Reshaping a nanobody against pyruvate synthase subunit PorC

The starting design is a nanobody modelled with its third binding loop, CDR3, lying across a helix and a neighbouring strand of pyruvate synthase subunit PorC from Eubacteriales. CDR1, CDR2 and part of the framework rest against an adjacent target loop.

The target sequence, which may be one domain of the protein, is: MEKQFVFAGFGGQGILTTGLIIAHIGAMQDKEVTWIPSYGAEMRGGTANCTVKISDDLIGSPFVKKIDILIAMNQPSIDKFLPQMSDDGLILVNSSIIKKVPQKGNIKVVEIPAAEVCEKISYARGTNICIIGALAACTDLFDKECYEEGIRHYFAKKPQFHENNLAAFWAGYEYVAKG

The starting nanobody is: EVQLVESGGGLVQPGGSLRLSCAASGFTFSKYPMYWVRQAPGKGLEWVATISKSGTKTYYVDSVKGRFTISRDNAKKSLYLQMNSLRAEDTAVYYCARFLHVRVDEDYEGRPYIYRGQGTLVTVSS

Computed backbone of the complex, before any changes:
């Protein structure tokens, strides 16, 4: 099994870090993982995306051909990457920012108002972790405890954020799981 | 410091053969899958071939299957690409590459996502 992710949005939204955390979780589950950042020439103002592949087997090409899961933090990212999605793909959108997602085929759309969710737990800075929680709830990639372990491990040198990061993760997870 | 040095390129006629070599240093070569990628004039980077850490699994882009063979010698920290039945569309600068391979307990901040050498030019022309 190989899964191809694209994380995309504006610079400063933690897009590259969010993808790297997912890659780290995959590596902790003993998967083959690649992470490749990119900046879109067509997007101005410090736009960013990254590609993550997670596989049970050696990853042949590190470049994405068909996207299984798109994590989108702005409208231009949806417009750019939707045509590259597999027919049964998943779009996870931050609905605090994105108001309109076009329907296409069998692609599933999951929305998470990450800013509002994080504000309710008094951790506005946790939106990217909240989105990881939403991802955990709407996929069957790893058990939810694996994400919790991976987040804790990724931020091991910043233990002062552990409680808030885990709260953000579970808030995003529960938002999607109860919806 | 990670260093990758490609060699073995040159001018060859269609149907000919070349063997590319890559000398690696500055990392534990045997712990990483390795890649050949190429860049044709005026085009972006294209993946060509991948080889597992042990050398037992290989993958190729469809356009080179049956013509190219990737191999490695972990004792010599070397990567190879045997190119047979060369065609004009194989003309490119070829790079030996290691991509950022995510590992538990690694520091990822500030690391480049791709390590490659200067490349070696392969020209296939009559």
């Amino acid at each position: 099994m190989e899964k191809q992710f694209v994380f995309a949005g504006f610079g400063g939204q933690g897009i590259l870090t969010t993808g790297l955390i997912i890659a780290h979780i995959g590596a902790m589950q003993d998967k083959e993982v690649t992470w490749i950042p990119s900046y879109g020439a067509e997007m101005r103002g410090g736009t960013a995306n990254c590609t993550v592949k997670i596989s049970d087997d050696l990853i042949g090409s590190p470049f994405v051909k068909k996207i299984d899961i798109l994590i989108a933090m702005n409208q231009p990212s949806i417009d750019k990457f939707l045509p590259q999605m597999s027919d049964d793909g998943l779009i996870l959108v931050n609905s605090s920012i994105i108001k309109k997602v076009p329907q296409k085929g069998n692609i599933k759309v999951v929305e998470i108002p990450a800013a509002e969710v994080c504000e309710k737990i008094s951790y506005a800075r946790g939106t990217n972790i909240c989105i990881i929680g939403a991802l955990a709830a709407c996929t069957d990639l790893f058990d939810k405890e694996c994400y919790e372990e991976g987040i804790r491990h990724y931020f091991a040198k910043k233990p002062q954020f552990h409680e808030n990061n885990l709260a953000a993760f579970w808030a995003g997870y529960e938002y999607v799981a109860k919806g | 410091e990670v260093q990758l040095v490609e060699s073995g390129g040159g001018l060859v006629q269609p149907g000919g053969s070349l063997r590319l070599s890559c000398a690696a240093s500055g990392f534990t070569f045997s712990k990483y899958p390795m890649y050949w990628v190429r860049q044709a004039p005026g085009k972006g980077l294209e993946w060509v071939a991948t080889i597992s850490k042990s050398g037992t699994k290989t993958y190729y882009v469809d356009s080179v299957k049956g013509r190219f063979t990737i191999s490695r010698d972990n004792a010599k920290k070397s990567l190879y690409l045997q190119m047979n039945s060369l065609r004009a569309e194989d003309t490119a600068v070829y790079y030996c590459a290691r991509f950022l391979h995510v590992r538990v307990d690694e520091d990822y901040e500030g690391r480049p996502y791709i390590y490659r050498g200067q490349g070696t030019l392969v020209t296939v022309s009559s």

Residues are numbered sequentially along each chain, not by an antibody scheme. The binder's V102, V104 and Y108 cover the target helix from L20 to M28, while its F99, L100 and Y113 meet the strand at W35 to P37. The binder's P33, Y35, W47, T50 and Y59 face the target loop from L58 to F63. All structures and effects described here come from computation, with no experimental measurement.

What happens with P33L/D105H, when P33 rests on target L58 and D105 only grazes target H24 and H153?

The pair is predicted to weaken binding. L33 still meets L58, and H105 finds no stable partner. The binder's Y35 loses its hydrogen bond to the backbone of target I59, and T50 leaves L58, so the larger leucine may be disturbing its neighbours.

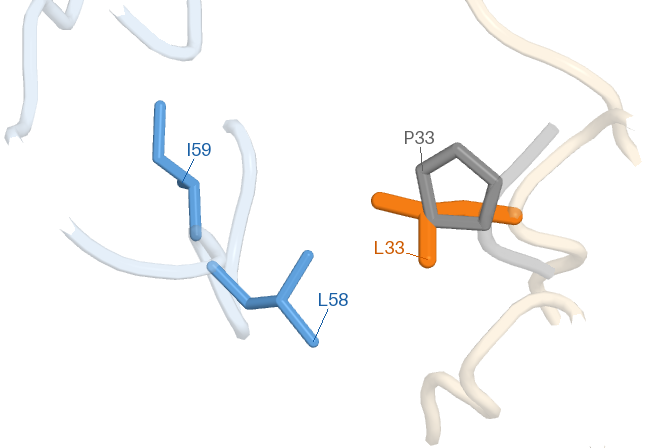
P33L beside target L58 and I59, with the old side chain in gray, the new one in orange and target residues in blue. In every panel, a dashed line is a polar contact in that particular model; the text counts only contacts that most of the models share.

How does S52I/E109I fare, replacing a serine that brushes target L58 and a glutamate that brushes target Y154?

Predicted binding weakens greatly. The candidate has no reliable placement on the target, so contacts cannot explain the loss or assign it to either change.

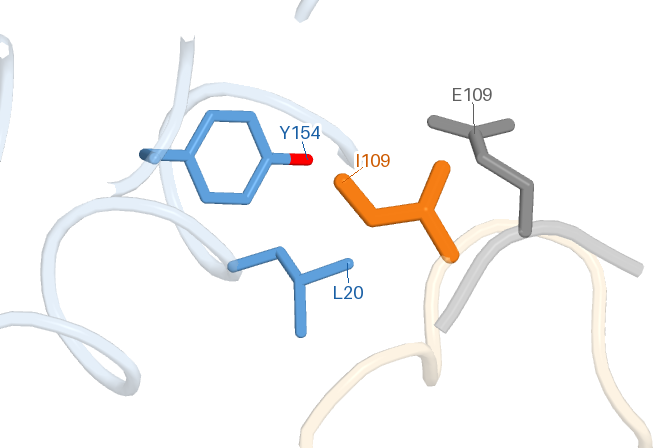
E109I laid onto the earlier design's pose, near target L20 and Y154.

What about F99L/D105G, given that F99 lies against target I36 and P62 while D105 skims target H24 and H153?

This too is predicted to weaken binding sharply, and the arrangement of the complex becomes uncertain. Losing an aromatic ring or loosening CDR3 with glycine could be responsible, but there are no dependable contacts to check.

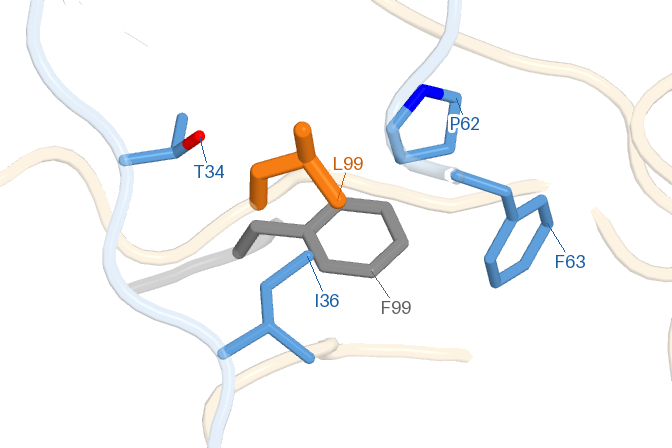
F99L with target T34, I36, P62 and F63.

What follows from S52P/R103K/Y113R, where S52 lightly touches target L58, R103 grazes target H24 and A27, and Y113 sits on target I36 and P37?

Binding is expected to weaken, leaving the starting design as the current lead. Again no trustworthy pose emerges. A charged arginine may be a poor substitute for a ring on that nonpolar patch, though this is only a chemical guess.

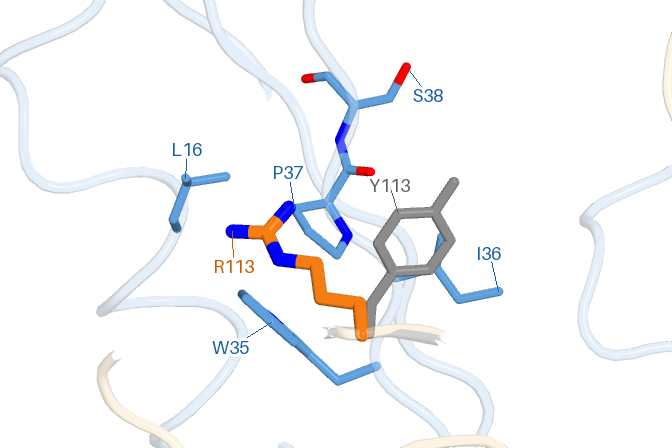
Y113R laid onto the earlier design's pose, with target L16, W35, I36, P37 and S38.

T50 touches target L58 and G60 and hydrogen bonds to the G60 backbone. V104 meets target A27, M28 and H153, while Y108 lies on target L20 and Y154 and hydrogen bonds to H24. What does T50A/V104Y/Y108V do?

It is predicted to strengthen binding and becomes the current lead. A50 keeps only L58, Y104 has no lasting contact, and V108 sits against target L20 and W35. Meanwhile the binder's unchanged R103 settles onto target H24, A27 and M28. A better fit of CDR3 along the helix may outweigh the lost hydrogen bonds, but no single change can take the credit.

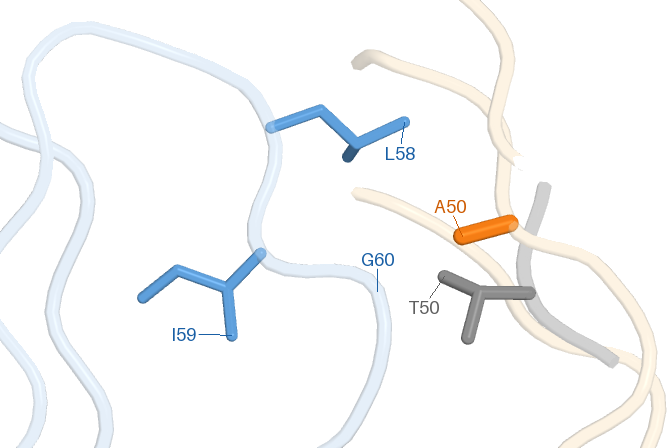
T50A beside target L58, I59 and G60.

With A50 now on target L58 and R103 on target H24, A27 and M28, what comes of A50T/R103G?

The model predicts weaker binding. T50 regains its hydrogen bond to target G60 and the binder's Y59 reaches target I59, but Y35 loses its bond to the I59 backbone. G103 only grazes A27. Removing the side chain that covered the helix is a plausible cost, and threonine may add to it.

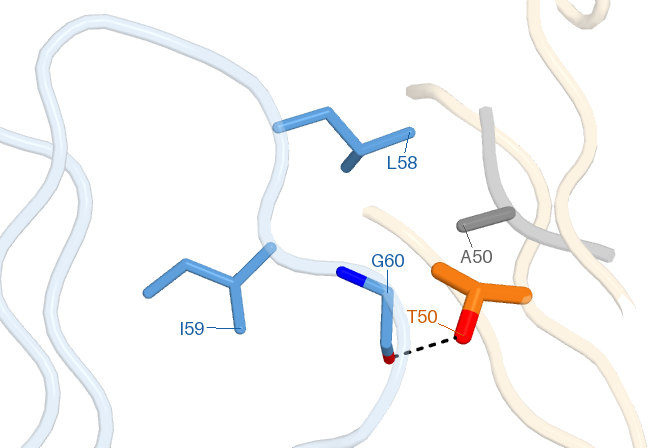
A50T beside target L58, I59 and G60.

What is the effect of S54K/E109P, when S54 has no regular partner and E109 now hydrogen bonds to target T17 and leans on L20?

These changes are predicted to strengthen binding, and both are carried forward. Neither new residue holds a target contact. Elsewhere the binder's I114 gains target I36, while V108 leaves L20. Proline may restrict CDR3 to a useful shape, but the contacts alone do not explain the gain.

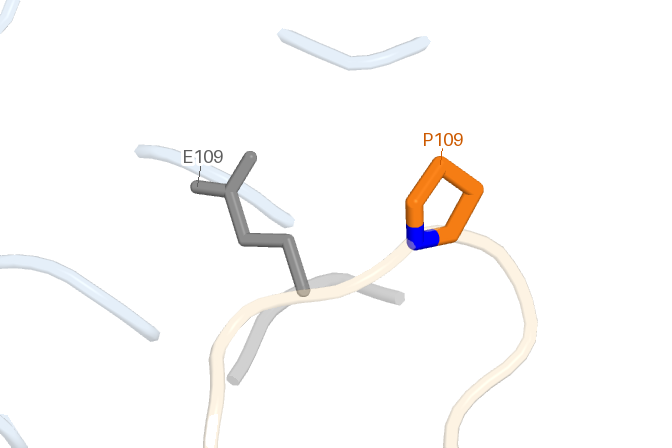
E109P with the old binder laid onto the new pose and no target residue near enough to draw.

K53 forms a salt bridge with target E32, V102 nestles against target L20, A23 and H24, and R111 just reaches L20. How does K53N/V102I/R111G compare?

Its predicted binding is much weaker. N53 and G111 make no stable contact, and I102 touches A23, H24 and A27. Although V108 recovers L20, the binder's L100, R103 and Y113 lose target W35, H24 and I36 respectively. Both the missing charge pair and crowding at 102 could contribute.

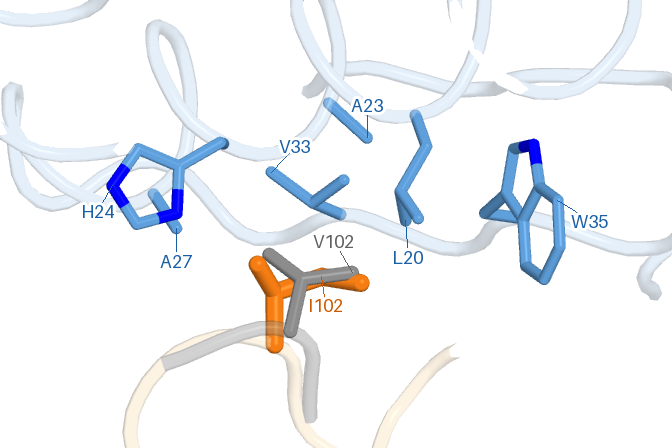
V102I among target L20, A23, H24, A27, V33 and W35.

What does K54S/I114E bring, with K54 making no steady contact and I114 resting on target I36?

A large weakening of binding is predicted. Neither replacement engages the target. The binder's W47 and A50 gain contact with target G60, but V102, R103 and Y113 lose target L20, H24 and I36 respectively. A negative charge beside nonpolar I36 may unsettle CDR3, although the reversal at 54 could also matter.

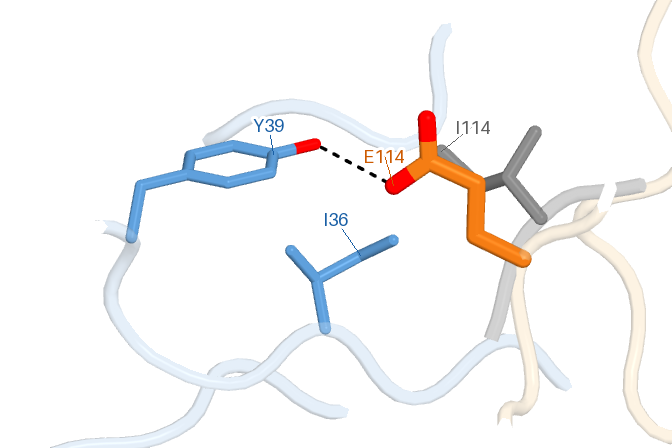
I114E near target I36 and Y39.

And A50T/R111V, which replaces the alanine on target L58 and an arginine at the edge of target L20?

Computed binding falls far below that of the current lead. V111 has no stable partner. T50 and W47 hydrogen bond to the target G60 backbone and Y35 meets target P62, yet F99, V102 and R103 lose target T34, L20 and H24 respectively. A closer hold on the target loop seems to come at the expense of CDR3.

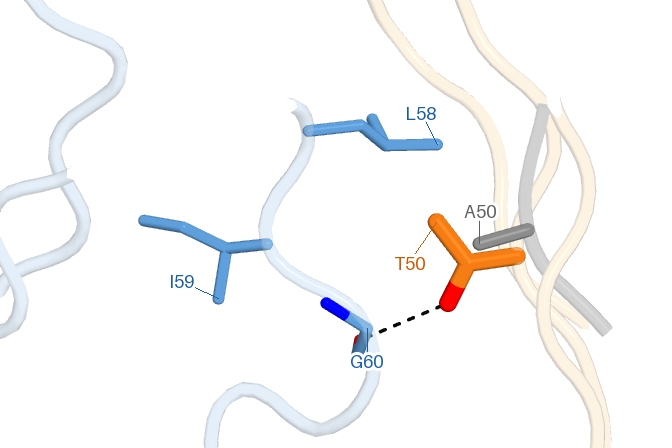
A50T with target L58, I59 and G60.

F99 covers target T34, I36 and P62, R111 grazes target L20, and Y113 covers target W35, I36 and P37. Where does F99I/R111V/Y113F lead?

It is predicted to weaken binding considerably. I99 and F113 both lose I36 while keeping their other partners, and V111 holds no contact. This suggests that covering I36 matters, and that hydrophobic character without the same reach is not enough.

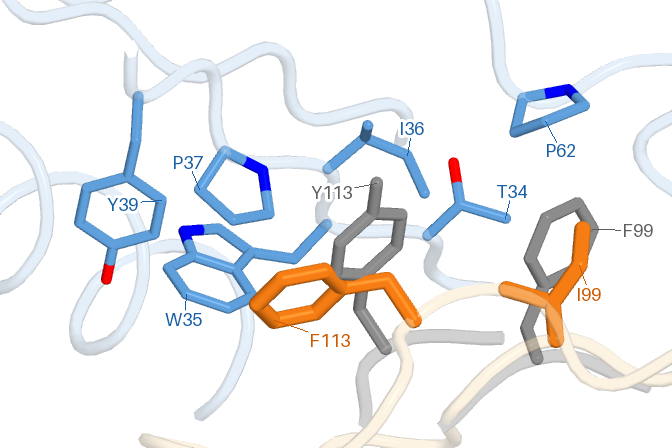
Y113F and F99I with target T34, W35, I36, P37, Y39 and P62.

What happens with R103I/I114L, when R103 spans target H24, A27 and M28 and I114 touches target I36?

Predicted binding strengthens, making this candidate the current lead. I103 keeps the same helix partners, whereas L114 has no persistent contact. Isoleucine may suit this largely nonpolar surface better than a flexible, charged arginine, though its effect is not separated from that of L114.

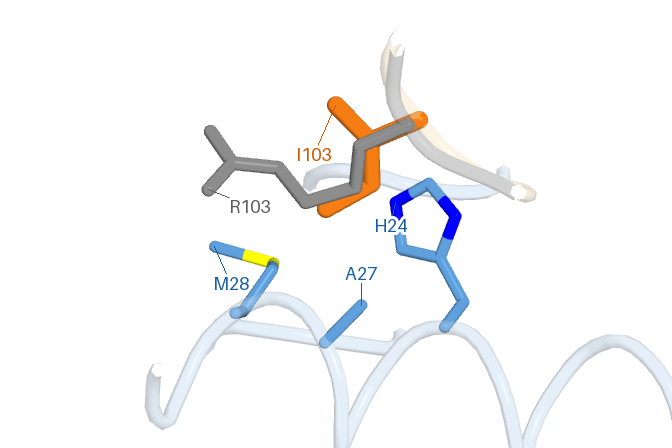
R103I against target H24, A27 and M28.

How does A50T/I103R fare, restoring earlier residues where A50 meets target L58 and I103 meets target H24, A27 and M28?

Binding is predicted to weaken markedly. R103 retains those partners, T50 and W47 hydrogen bond to target G60, and Y35 gains target P62. However, F99 loses target T34 and V102 loses H24. Once more, threonine at 50 accompanies what looks like an unfavorable trade of CDR3 packing for loop contacts.

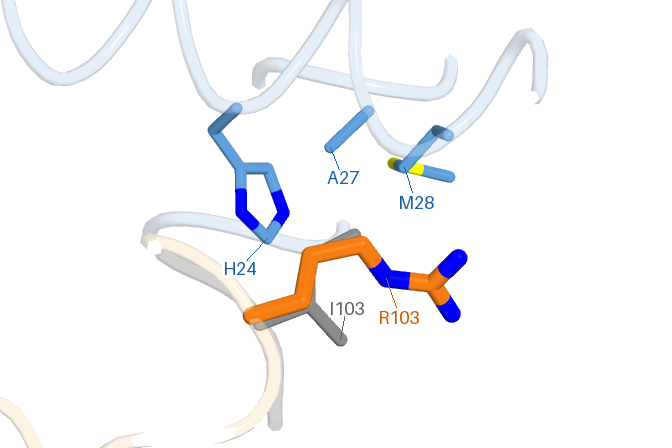
I103R against target H24, A27 and M28.

What if V102W/I103W puts tryptophans where V102 touches target A23 and H24 and I103 touches target H24, A27 and M28?

The prediction is for much weaker binding. W102 spreads across the helix and onto target V33, T34 and W35, while W103 exchanges H24 for target H153. The binder's L100 loses W35. The large rings touch more of the target but may displace packing that already fits.

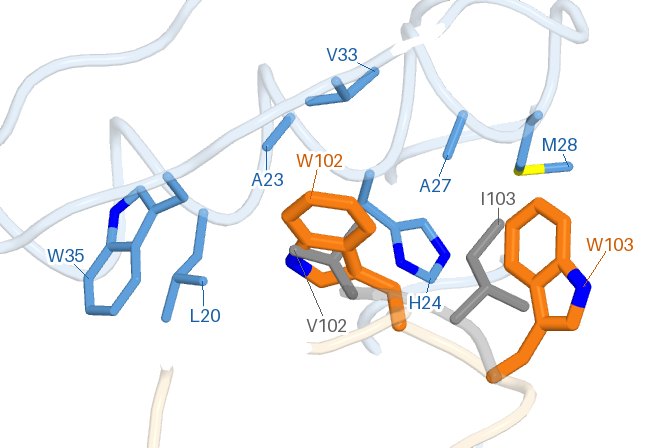
V102W and I103W among target L20, A23, H24, A27, M28, V33 and W35.

What about Y59S/V102D, given that Y59 lies on target G60 and V102 on target A23 and H24?

Modelled binding weakens steeply. S59 only skims target L58 and G60, and D102 has no stable contact. The nanobody shifts, with its W47 gaining target G60 and S61. Aspartate is probably costly to bury against the helix, and losing the tyrosine ring may compound this.

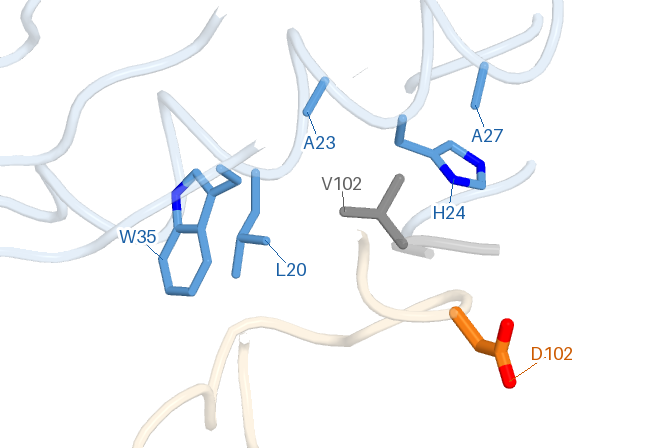
V102D with target L20, A23, H24, A27 and W35.

With A50 on target L58, V102 on target A23 and H24, and I103 on target H24, A27 and M28, what does A50T/V102F/I103R do?

It is expected to weaken binding greatly. F102 reaches target L20, A23, A27, V33 and W35, while R103 loses its hold. T50 and W47 again bond to target G60, but the binder's K53 loses its salt bridge and L100 leaves W35. As with tryptophan, a ring at 102 may crowd out L100.

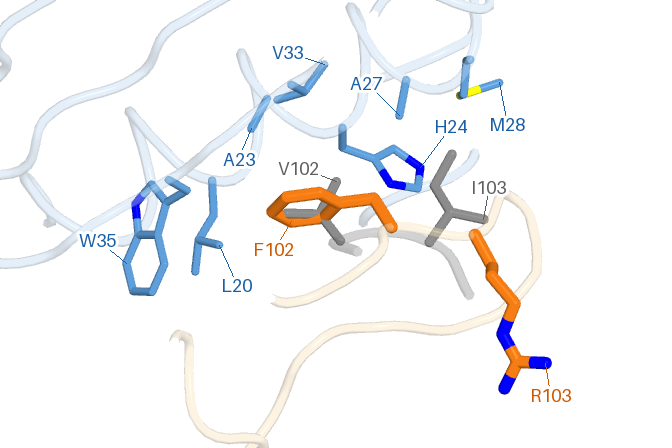
V102F and I103R among target L20, A23, H24, A27, M28, V33 and W35.

The binder's T58 grazes target L58, F99 covers target T34, I36 and P62, and I103 covers target H24, A27 and M28. What results from T58W/F99I/I103W?

Weaker binding is predicted. W58 still hardly reaches the target, I99 loses I36, and W103 again swaps H24 for target H153. Reduced packing on I36 and H24 is a likely cost.

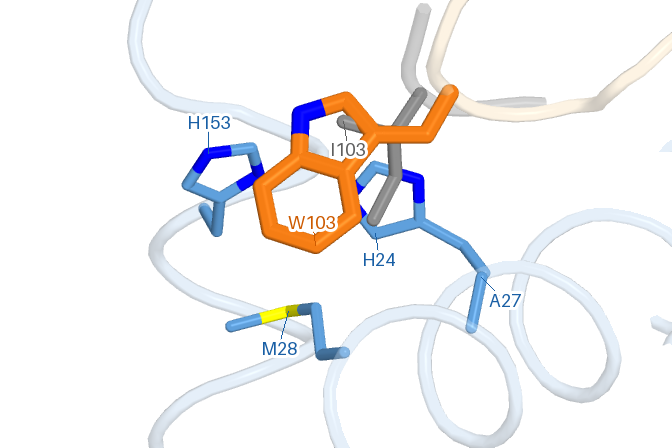
I103W with target H24, A27, M28 and H153.

How does S52I/T58I turn out, when both old residues only brush target L58?

The pair is predicted to weaken binding. The binder's I52 now sits against that leucine, while its I58 remains marginal. These contacts do not account for the loss.

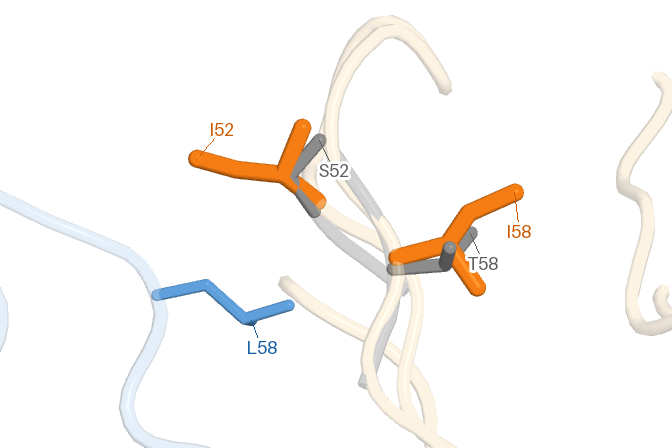
S52I and T58I beside target L58.

The best design overall carries T50A/S54K/R103I/V104Y/Y108V/E109P/I114L. It has a confidently modelled interface and is predicted to bind far more strongly than the start.

Its sequence is: EVQLVESGGGLVQPGGSLRLSCAASGFTFSKYPMYWVRQAPGKGLEWVAAISKKGTKTYYVDSVKGRFTISRDNAKKSLYLQMNSLRAEDTAVYYCARFLHVIYDEDVPGRPYLYRGQGTLVTVSS

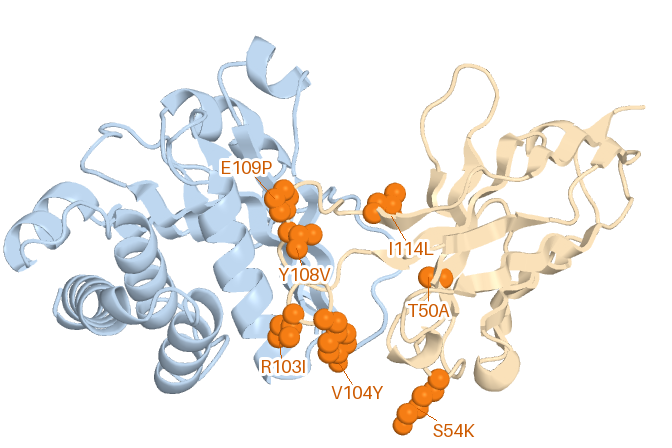
The whole final complex, with the target in pale blue, the binder in pale orange and side chains that differ from the start as orange spheres.

What, then, does this target want from a binder?

On the target helix around A23, H24, A27 and M28, the predictions favor compact nonpolar side chains, with valine at binder position 102 and isoleucine at 103. Along the target strand from T34 to P37, they favor the binder's aromatic F99 and Y113 over I36, with L100 against W35. The binder's K53 and K57 supply positive charges for target E32 and D57. At the target loop, a small A50 works alongside the rings of W47 and Y59 and a hydrogen bond from Y35 to the target backbone. K54, Y104, V108, P109 and L114 belong to favored combinations, but their separate contributions are unknown.

The predictions disfavor candidates with extra bulk or a negative charge at 102, glycine or tryptophan at 103, glutamate at 114, or the replacements tried for F99 and Y113. Every candidate that restores T50 also has weaker predicted binding, despite the added hydrogen bond. Because these changes all come in combinations, the safest lesson is the shared pattern: the predictions favor keeping CDR3 fitted to helix and strand over simply adding contacts.